The target is a dTTP/UTP pyrophosphatase from Chloroflexota.

Target sequence: MKLVLASESPRRQEILSWLGLPYEVQPSETAESLLPGELPHRVAWRIALEKATTVGQTREPGTLVLAADTIVVLDGAILGKPEDADEARGMLRELRGREHVVITGVALQRAGQPVEPTPTASTTTVRMRSYSDQEIDRYVASGDPMDKAGAYAIQHVDFAPVAAIKGCYLNVVGLPLCLVGGLLHRYGVSNRGDKICRDVVGHDVAAPRRHPDGDPGRGK

Starting minibinder: MEDLSKEELKALMASQYELIAYLASKAEESKDSKEKDFLTKEHKTATRILQLIIKVFLKKVYGINAQ

Predicted complex (target, then binder):
């Protein structure tokens, strides 16, 4: 079995490596256009699927191609990667002190086989700190925002923009291993993705919650 | 920290996430600029500590050297 990651994201490459499975990286050029009326979770999954399918067309039959696409949704609007520093600052001001959702669509396709049509996406609610304009300017000057949806990384400790989350931490970083692990399992690939995801983010680690996402003592 | 068990590290991660949320909330509520600056620095420190705990956990339990 050969596994290919159709992503240039260093964050996804690192997270996938935690599975201990050999894989190759082959970025995909895909139009990331929004379709009129398309729901955000559908957008993320469709783009992930297009990446996986495009790369799969160049690979030997039987190759598994994994792709992901992460979007930030604020007030129903999708925030992509900023085009420049001014846009990055604008996005960070819009997100400041508010909740938004992060959606990562995941697609796993076997080259030489029909496209698997099952939509797969993970959603995490994120609340941002009320960070200052000076903090924004310093963070944007670092260049860190430029390859990230919504212009931020939850793992950036000097800026530390996130106050709390409800849901999967790795989804916010860009590769929800619980979904990836499940997809790989469906193709007969045993892996530890679900266990890692549960162990590193914990079921109850989100900010003050109205309801837990599931039973704290049951796993997942 | 490397002497801690898997269960102790998980408990520390959970507690650290709660501390981060608490500090962010208190900084947001504060009307004193010096107190807000202090709480913000504490929040950033707690965030860094969480990242270190996660790295230690991944190494101990899964043999992963996270960056």
């Amino acid at each position: 079995m050969k596994l290919v990651l159709a992503s240039e994201s260093p964050r996804r490459q690192e997270i996938l490596s935690w599975l201990g499975l050999p894989y190759e990286v082959q970025p995909s050029e895909t139009a990331e256009s929004l379709l009129p009326g398309e729901l955000p979770h559908r957008v993320a999954w469709r783009i992930a699927l297009e990446k996986a399918t495009t790369v799969g067309q160049t690979r030997e039959p039987g190759t598994l191609v994994l792709a992901a696409d992460t979007i930030v949704v604020l007030d129903g609007a999708i925030l992509g990667k900023p085009e420049d520093a001014d846009e990055a600052r604008g996005m960070l001001r819009e997100l400041r002190g508010r909740e938004h959702v992060v959606i990562t669509g995941v697609a796993l396709q076997r080259a030489g086989q029909p496209v698997e049509p099952t939509p797969t996406a993970s959603t995490t609610t994120v609340r941002m700190r009320s960070y200052s304009d000076q903090e924004i300017d310093r963070y944007v000057a670092s260049g860190d925002p430029m390859d990230k949806a919504g212009a931020y990384a939850i793992q950036h400790v000097d800026f530390a923009p996130v106050a709390a989350i409800k849901g999967c931490y790795l989804n916010v970083v860009g590769l929800p291993l619980c979904l990836v692990g499940g997809l790989l399992h469906r193709y007969g690939v045993s892996n530890r993705g679900d266990k890692i995801c549960r162990d590193v983010v914990g079921h109850d680690v989100a900010a003050p919650r109205r309801h837990p996402d599931g039973d704290p003592g049951r796993g997942k | 920290m490397e002497d801690l068990s898997k269960e102790e590290l998980k408990a520390l991660m959970a507690s650290q996430y709660e501390l981060i949320a608490y500090l962010a909330s208190k900084a947001e509520e504060s009307k004193d600029s010096k107190e807000k600056d202090f709480l913000t620095k504490e929040h950033k420190t707690a965030t860094r500590i969480l990242q270190l705990i996660i790295k230690v956990f991944l190494k101990k339990v899964y043999g992963i050297n996270a960056q």

No binder here has been made or tested; all structures and binding effects are predictions.

## Round 1

Problem: Do aspartate in place of the binder's Glu28 and lysine in place of its Arg48 give the target a stronger partner than the starting design?

Solution: Yes, a stronger predicted partner, which becomes the incumbent. On the first helix, position 28 trades a salt bridge with target Arg127 for contact with target Arg129 and Ser130, including a hydrogen bond to the serine's backbone. On the second, Lys48 still meets target Val157. The new bond may explain the gain, but neither change is tried alone.

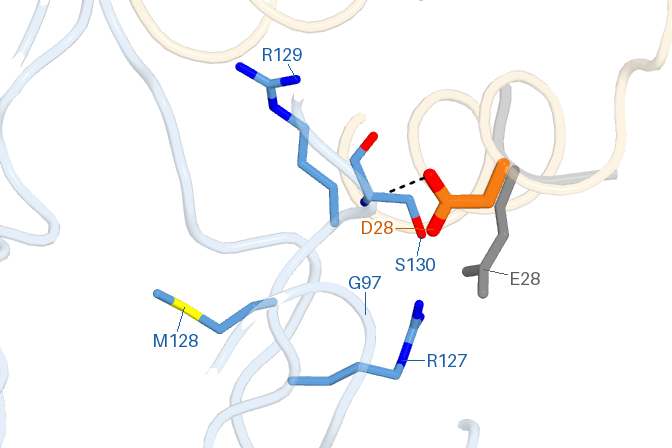
Aspartate (orange) in place of Glu28 (gray), with target Arg127, Arg129 and Ser130 (blue). The close-ups each come from a single predicted structure, whose polar contacts are dashed; the discussion ignores those that don't recur across predictions.

## Round 2

Problem: Do glutamate in place of Lys44 and phenylalanine in place of Leu58 help or hurt?

Solution: They hurt predicted binding, so the incumbent stays. Position 44 loses its salt bridge to target Glu135 and its hydrogen bond to the target's Asp158 backbone; these acids probably disfavor glutamate. Phe58 keeps contact with target Trp18 but leaves target Val200, and the binder shifts.

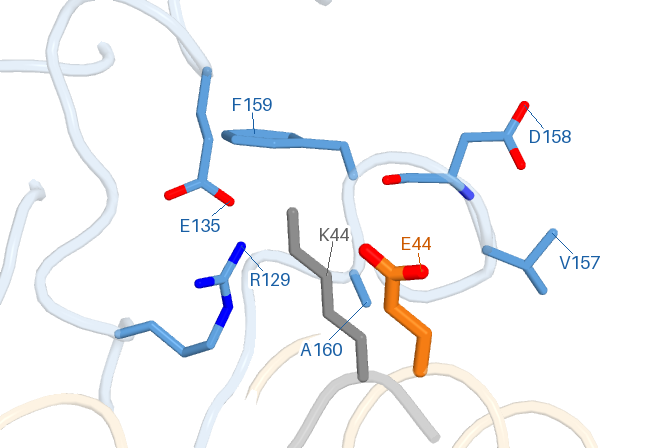
Glutamate in place of Lys44, with target Glu135 and Asp158.

## Round 3

Problem: Estimate whether arginine in place of Phe57 and tryptophan in place of Tyr62 improve, impair or maintain binding.

Solution: They likely maintain it, and are not kept. On the second helix, Trp62 preserves most of tyrosine's contacts. Arg57 gains a salt bridge to target Asp199 while binder Lys10 loses its own, possibly an even trade.

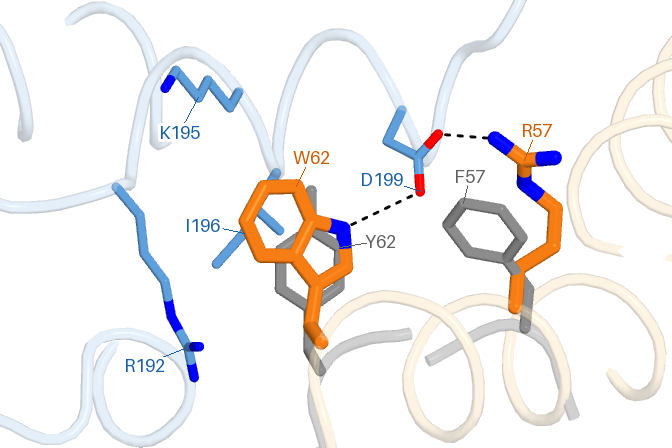
Arginine in place of Phe57 and tryptophan in place of Tyr62, with target Arg192, Lys195, Ile196 and Asp199.

## Round 4

Problem: What is the binding outcome of lysine in place of Glu18 and tryptophan in place of Phe57?

Solution: No meaningful shift is predicted, and the incumbent stands. Position 18 gives up only a glancing contact with target Val205, while Trp57 rests against target Asp199 as phenylalanine does.

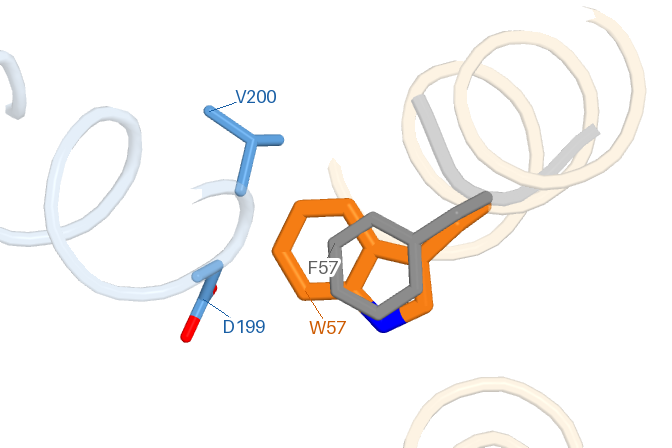
Tryptophan in place of Phe57, with target Asp199 and Val200.

## Round 5

Problem: Do arginine in place of Lys10, histidine in place of Tyr17 and proline in place of Ala24 make a stronger partner than the incumbent?

Solution: No, a far weaker predicted partner, which is discarded. Arg10 keeps the salt bridge to target Asp199, but His17 loses tyrosine's packing against target Val205. Proline may distort the first helix, which would explain why nearby binder Asp28 loses its contacts.

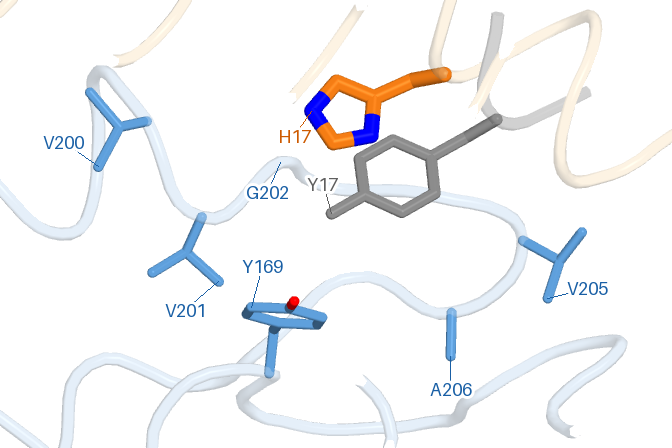
Histidine in place of Tyr17, with target Val200, Val201 and Val205.

## Round 6

Problem: Do valine in place of Ile20 and phenylalanine in place of His43 help or hurt?

Solution: They hurt in the prediction and are dropped. Phenylalanine's nonpolar ring cannot reproduce histidine's hydrogen bond to the target's Val162 backbone. Position 20 loses its faint contacts, and binder Thr47 leaves target Ala160.

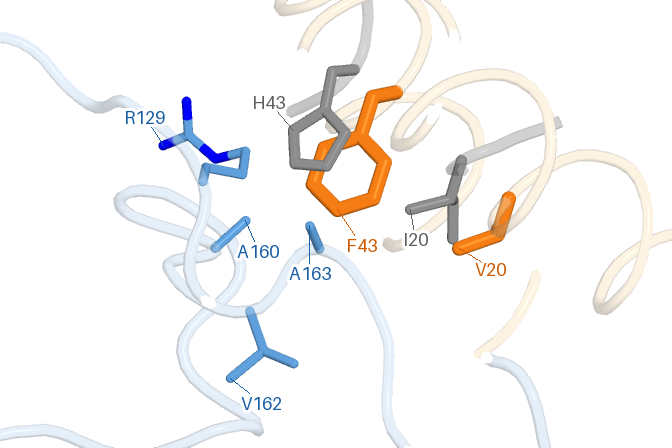
Valine in place of Ile20 and phenylalanine in place of His43, with target Ala160, Val162 and Ala163.

## Round 7

Problem: Estimate whether tyrosine in place of Asp28, isoleucine in place of His43 and glutamine in place of Tyr62 improve, impair or maintain binding.

Solution: They likely impair it greatly, so the incumbent stays. The variant cannot be placed reliably, leaving its contacts unknown. The replaced residues hydrogen-bond to the target's backbone at Ser130, Val162 and Lys195, respectively, so several anchors may vanish together.

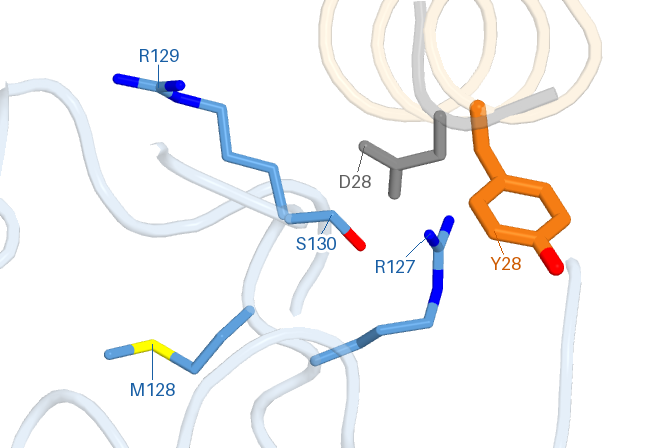
Tyrosine in place of Asp28, laid onto the incumbent's pose, with target Arg129 and Ser130.

## Round 8

Problem: What is the binding outcome of leucine in place of Ala24 and methionine in place of Ile64?

Solution: A large predicted reduction, and neither is kept. In the incumbent, Ala24 meets target Ala163, and Ile64, in the tail, meets target Trp18. Leucine may be too bulky, but the modelled complex is too uncertain to show a cause.

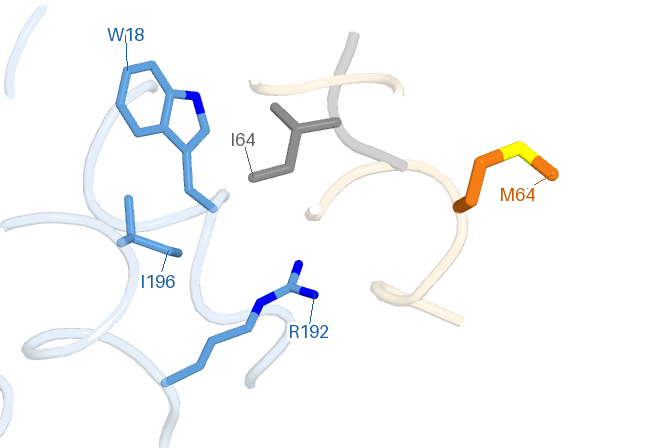
Methionine in place of Ile64, laid onto the incumbent's pose, with target Trp18 and Arg192.

## Round 9

Problem: Do glutamate in place of Ala14 and serine in place of Glu29 give the target a stronger partner?

Solution: No, an equivalent one by prediction, so the incumbent remains. Both positions lie on the first helix, largely outside the interface: Ala14 only grazes target Val205, and neither new side chain makes lasting contact.

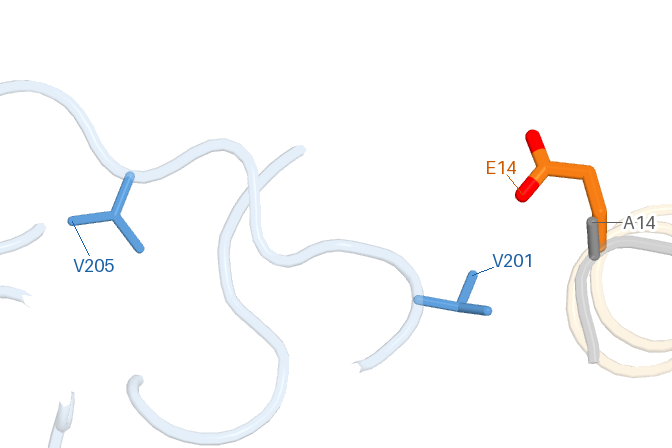
Glutamate in place of Ala14, with target Val201 and Val205.

## Round 10

Problem: Do lysine in place of Glu29, histidine in place of Lys44 and lysine in place of Leu58 help or hurt?

Solution: They hurt predicted binding severely and are dropped. No dependable arrangement emerges. Mostly neutral histidine plausibly forfeits the salt bridge to target Glu135, while Lys58 would put charge against the target's hydrophobic Trp18 and Val200.

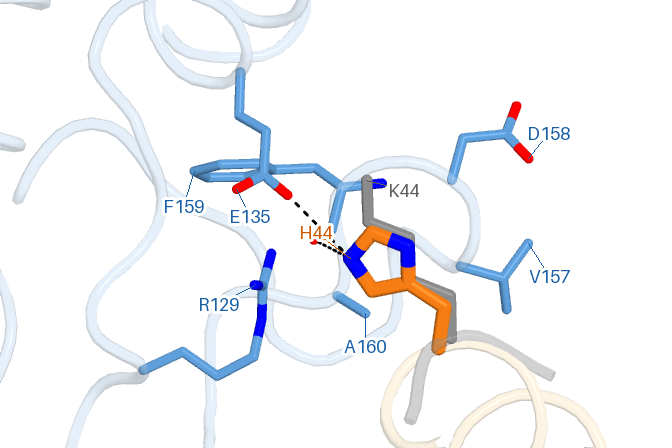
Histidine in place of Lys44, with target Glu135 and Asp158.

## Round 11

Problem: Estimate whether leucine in place of Asp28 and serine in place of Thr47 improve, impair or maintain binding.

Solution: They likely impair it, and the incumbent holds. Leucine's side chain cannot hydrogen-bond to target Ser130, and serine, lacking threonine's methyl group, scarcely reaches target Ala160. Either loss could matter.

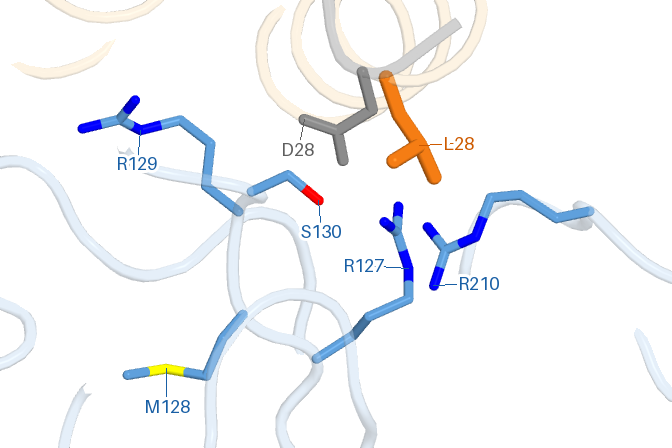
Leucine in place of Asp28, with target Arg129 and Ser130.

## Round 12

Problem: What is the binding outcome of arginine in place of Met13 and alanine in place of Phe57?

Solution: A predicted improvement, giving a new incumbent. On the first helix, Arg13 keeps methionine's contact with target Val200, reaches target Val201, and hydrogen-bonds to the target's backbone at Asp199 and Val200. Its long stem and polar tip seem to suit this patch. Position 57 moves its contact from target Asp199 to Val200, and the smaller alanine may make room, though the contributions cannot be separated.

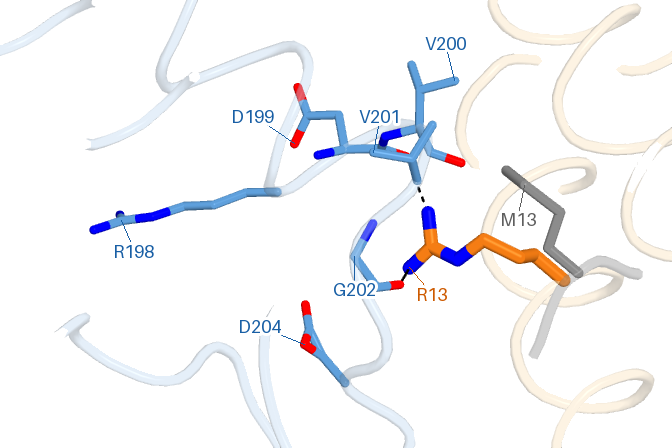
Arginine in place of Met13, with target Asp199, Val200 and Val201.

## Round 13

Problem: Do glutamate in place of Ser25, asparagine in place of Thr47 and isoleucine in place of Val61 make a stronger partner?

Solution: Yes, a stronger predicted partner, now the incumbent. The local contacts explain little: position 25 loses a hydrogen bond to target Arg127, Asn47 stays against target Ala160, and Ile61 just brushes target Asp199. The gain may be indirect, since binder Tyr17 and Ile54 now meet target Tyr169, and binder Lys44 meets target Phe159.

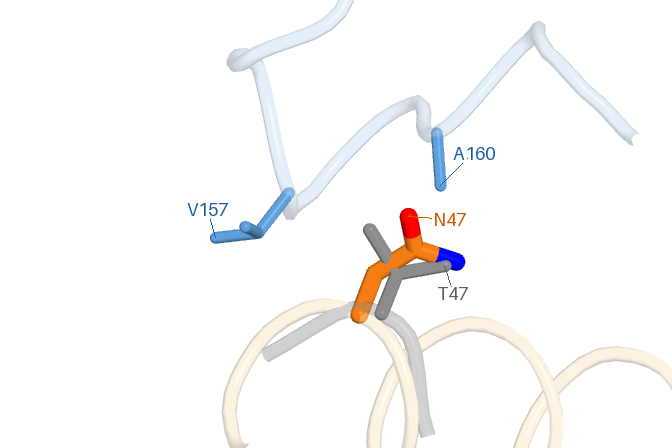
Asparagine in place of Thr47, with target Val157 and Ala160.

## Round 14

Problem: Do glutamine in place of Lys10 and threonine in place of Asp28 help or hurt?

Solution: They hurt predicted binding and are not kept. Gln10 replaces the salt bridge to target Asp199 with hydrogen bonds, and Thr28 loses the bond to target Ser130. A new salt bridge between binder Glu25 and target Arg127 apparently does not compensate.

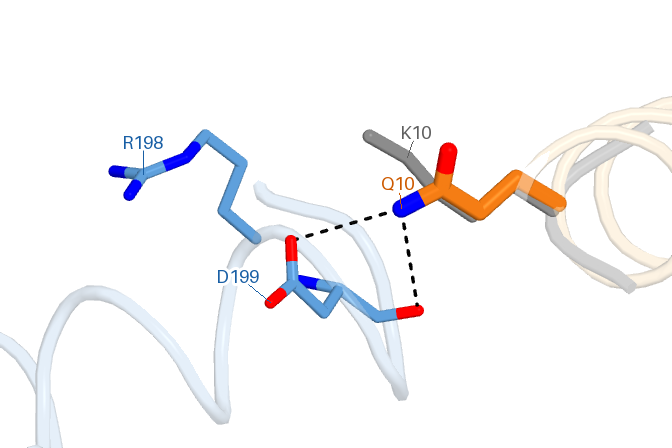
Glutamine in place of Lys10, with target Arg198 and Asp199.

## Round 15

Problem: Estimate whether serine in place of Arg13, valine in place of Ile54 and glutamate in place of Gln67 improve, impair or maintain binding.

Solution: They likely impair it greatly, so the incumbent stays. Short Ser13 loses arginine's hydrogen bonds to the target's backbone from Arg198 to Val200, and Val54 no longer reaches target Tyr169 or Val201. These losses seem the likelier cause, since the backbone at position 67 still bonds to target Glu14.

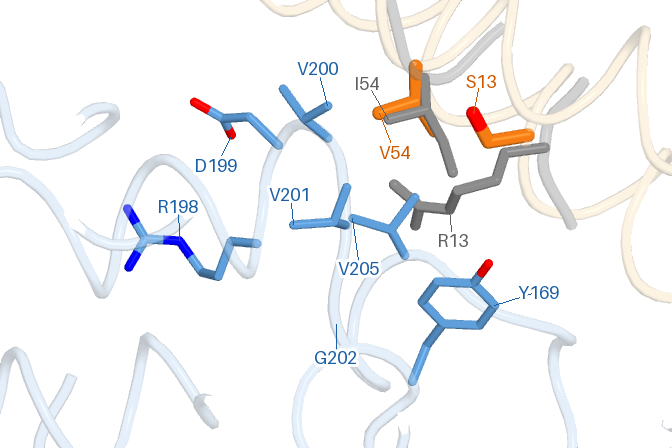
Serine in place of Arg13 and valine in place of Ile54, with target Tyr169, Asp199, Val200 and Val201.

## What the target wants

The best design carries the changes from rounds 1, 12 and 13, and is predicted to bind far better than the start.

Final sequence: MEDLSKEELKALRASQYELIAYLAEKADESKDSKEKDFLTKEHKTANKILQLIIKVALKKIYGINAQ

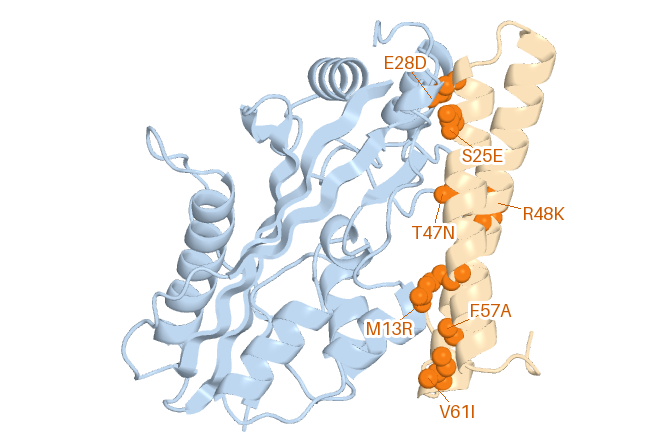
The final complex, with the target pale blue, the binder pale orange and side chains that differ from the start as orange spheres.

The predictions favor binder side chains that hydrogen-bond to the target's backbone: Arg13, Asp28, His43, Lys44 and Tyr62. They also favor positive charge facing target acids, with binder Lys6 and Lys10 at Asp199, and binder Lys44 at Glu135. Aromatic or aliphatic residues at binder positions 17, 54, 58 and 64 cover the target's Trp18, Tyr169, Val200, Val201 and Val205. Binder position 57 tolerates varied side chains.

Because the changes come in groups, individual cautions remain inferences. The predictions argue against replacing the binder's Asp28 or His43, shortening Arg13 or Ile54, removing the positive charge at 44, adding charge at 58, or putting proline or bulk at 24.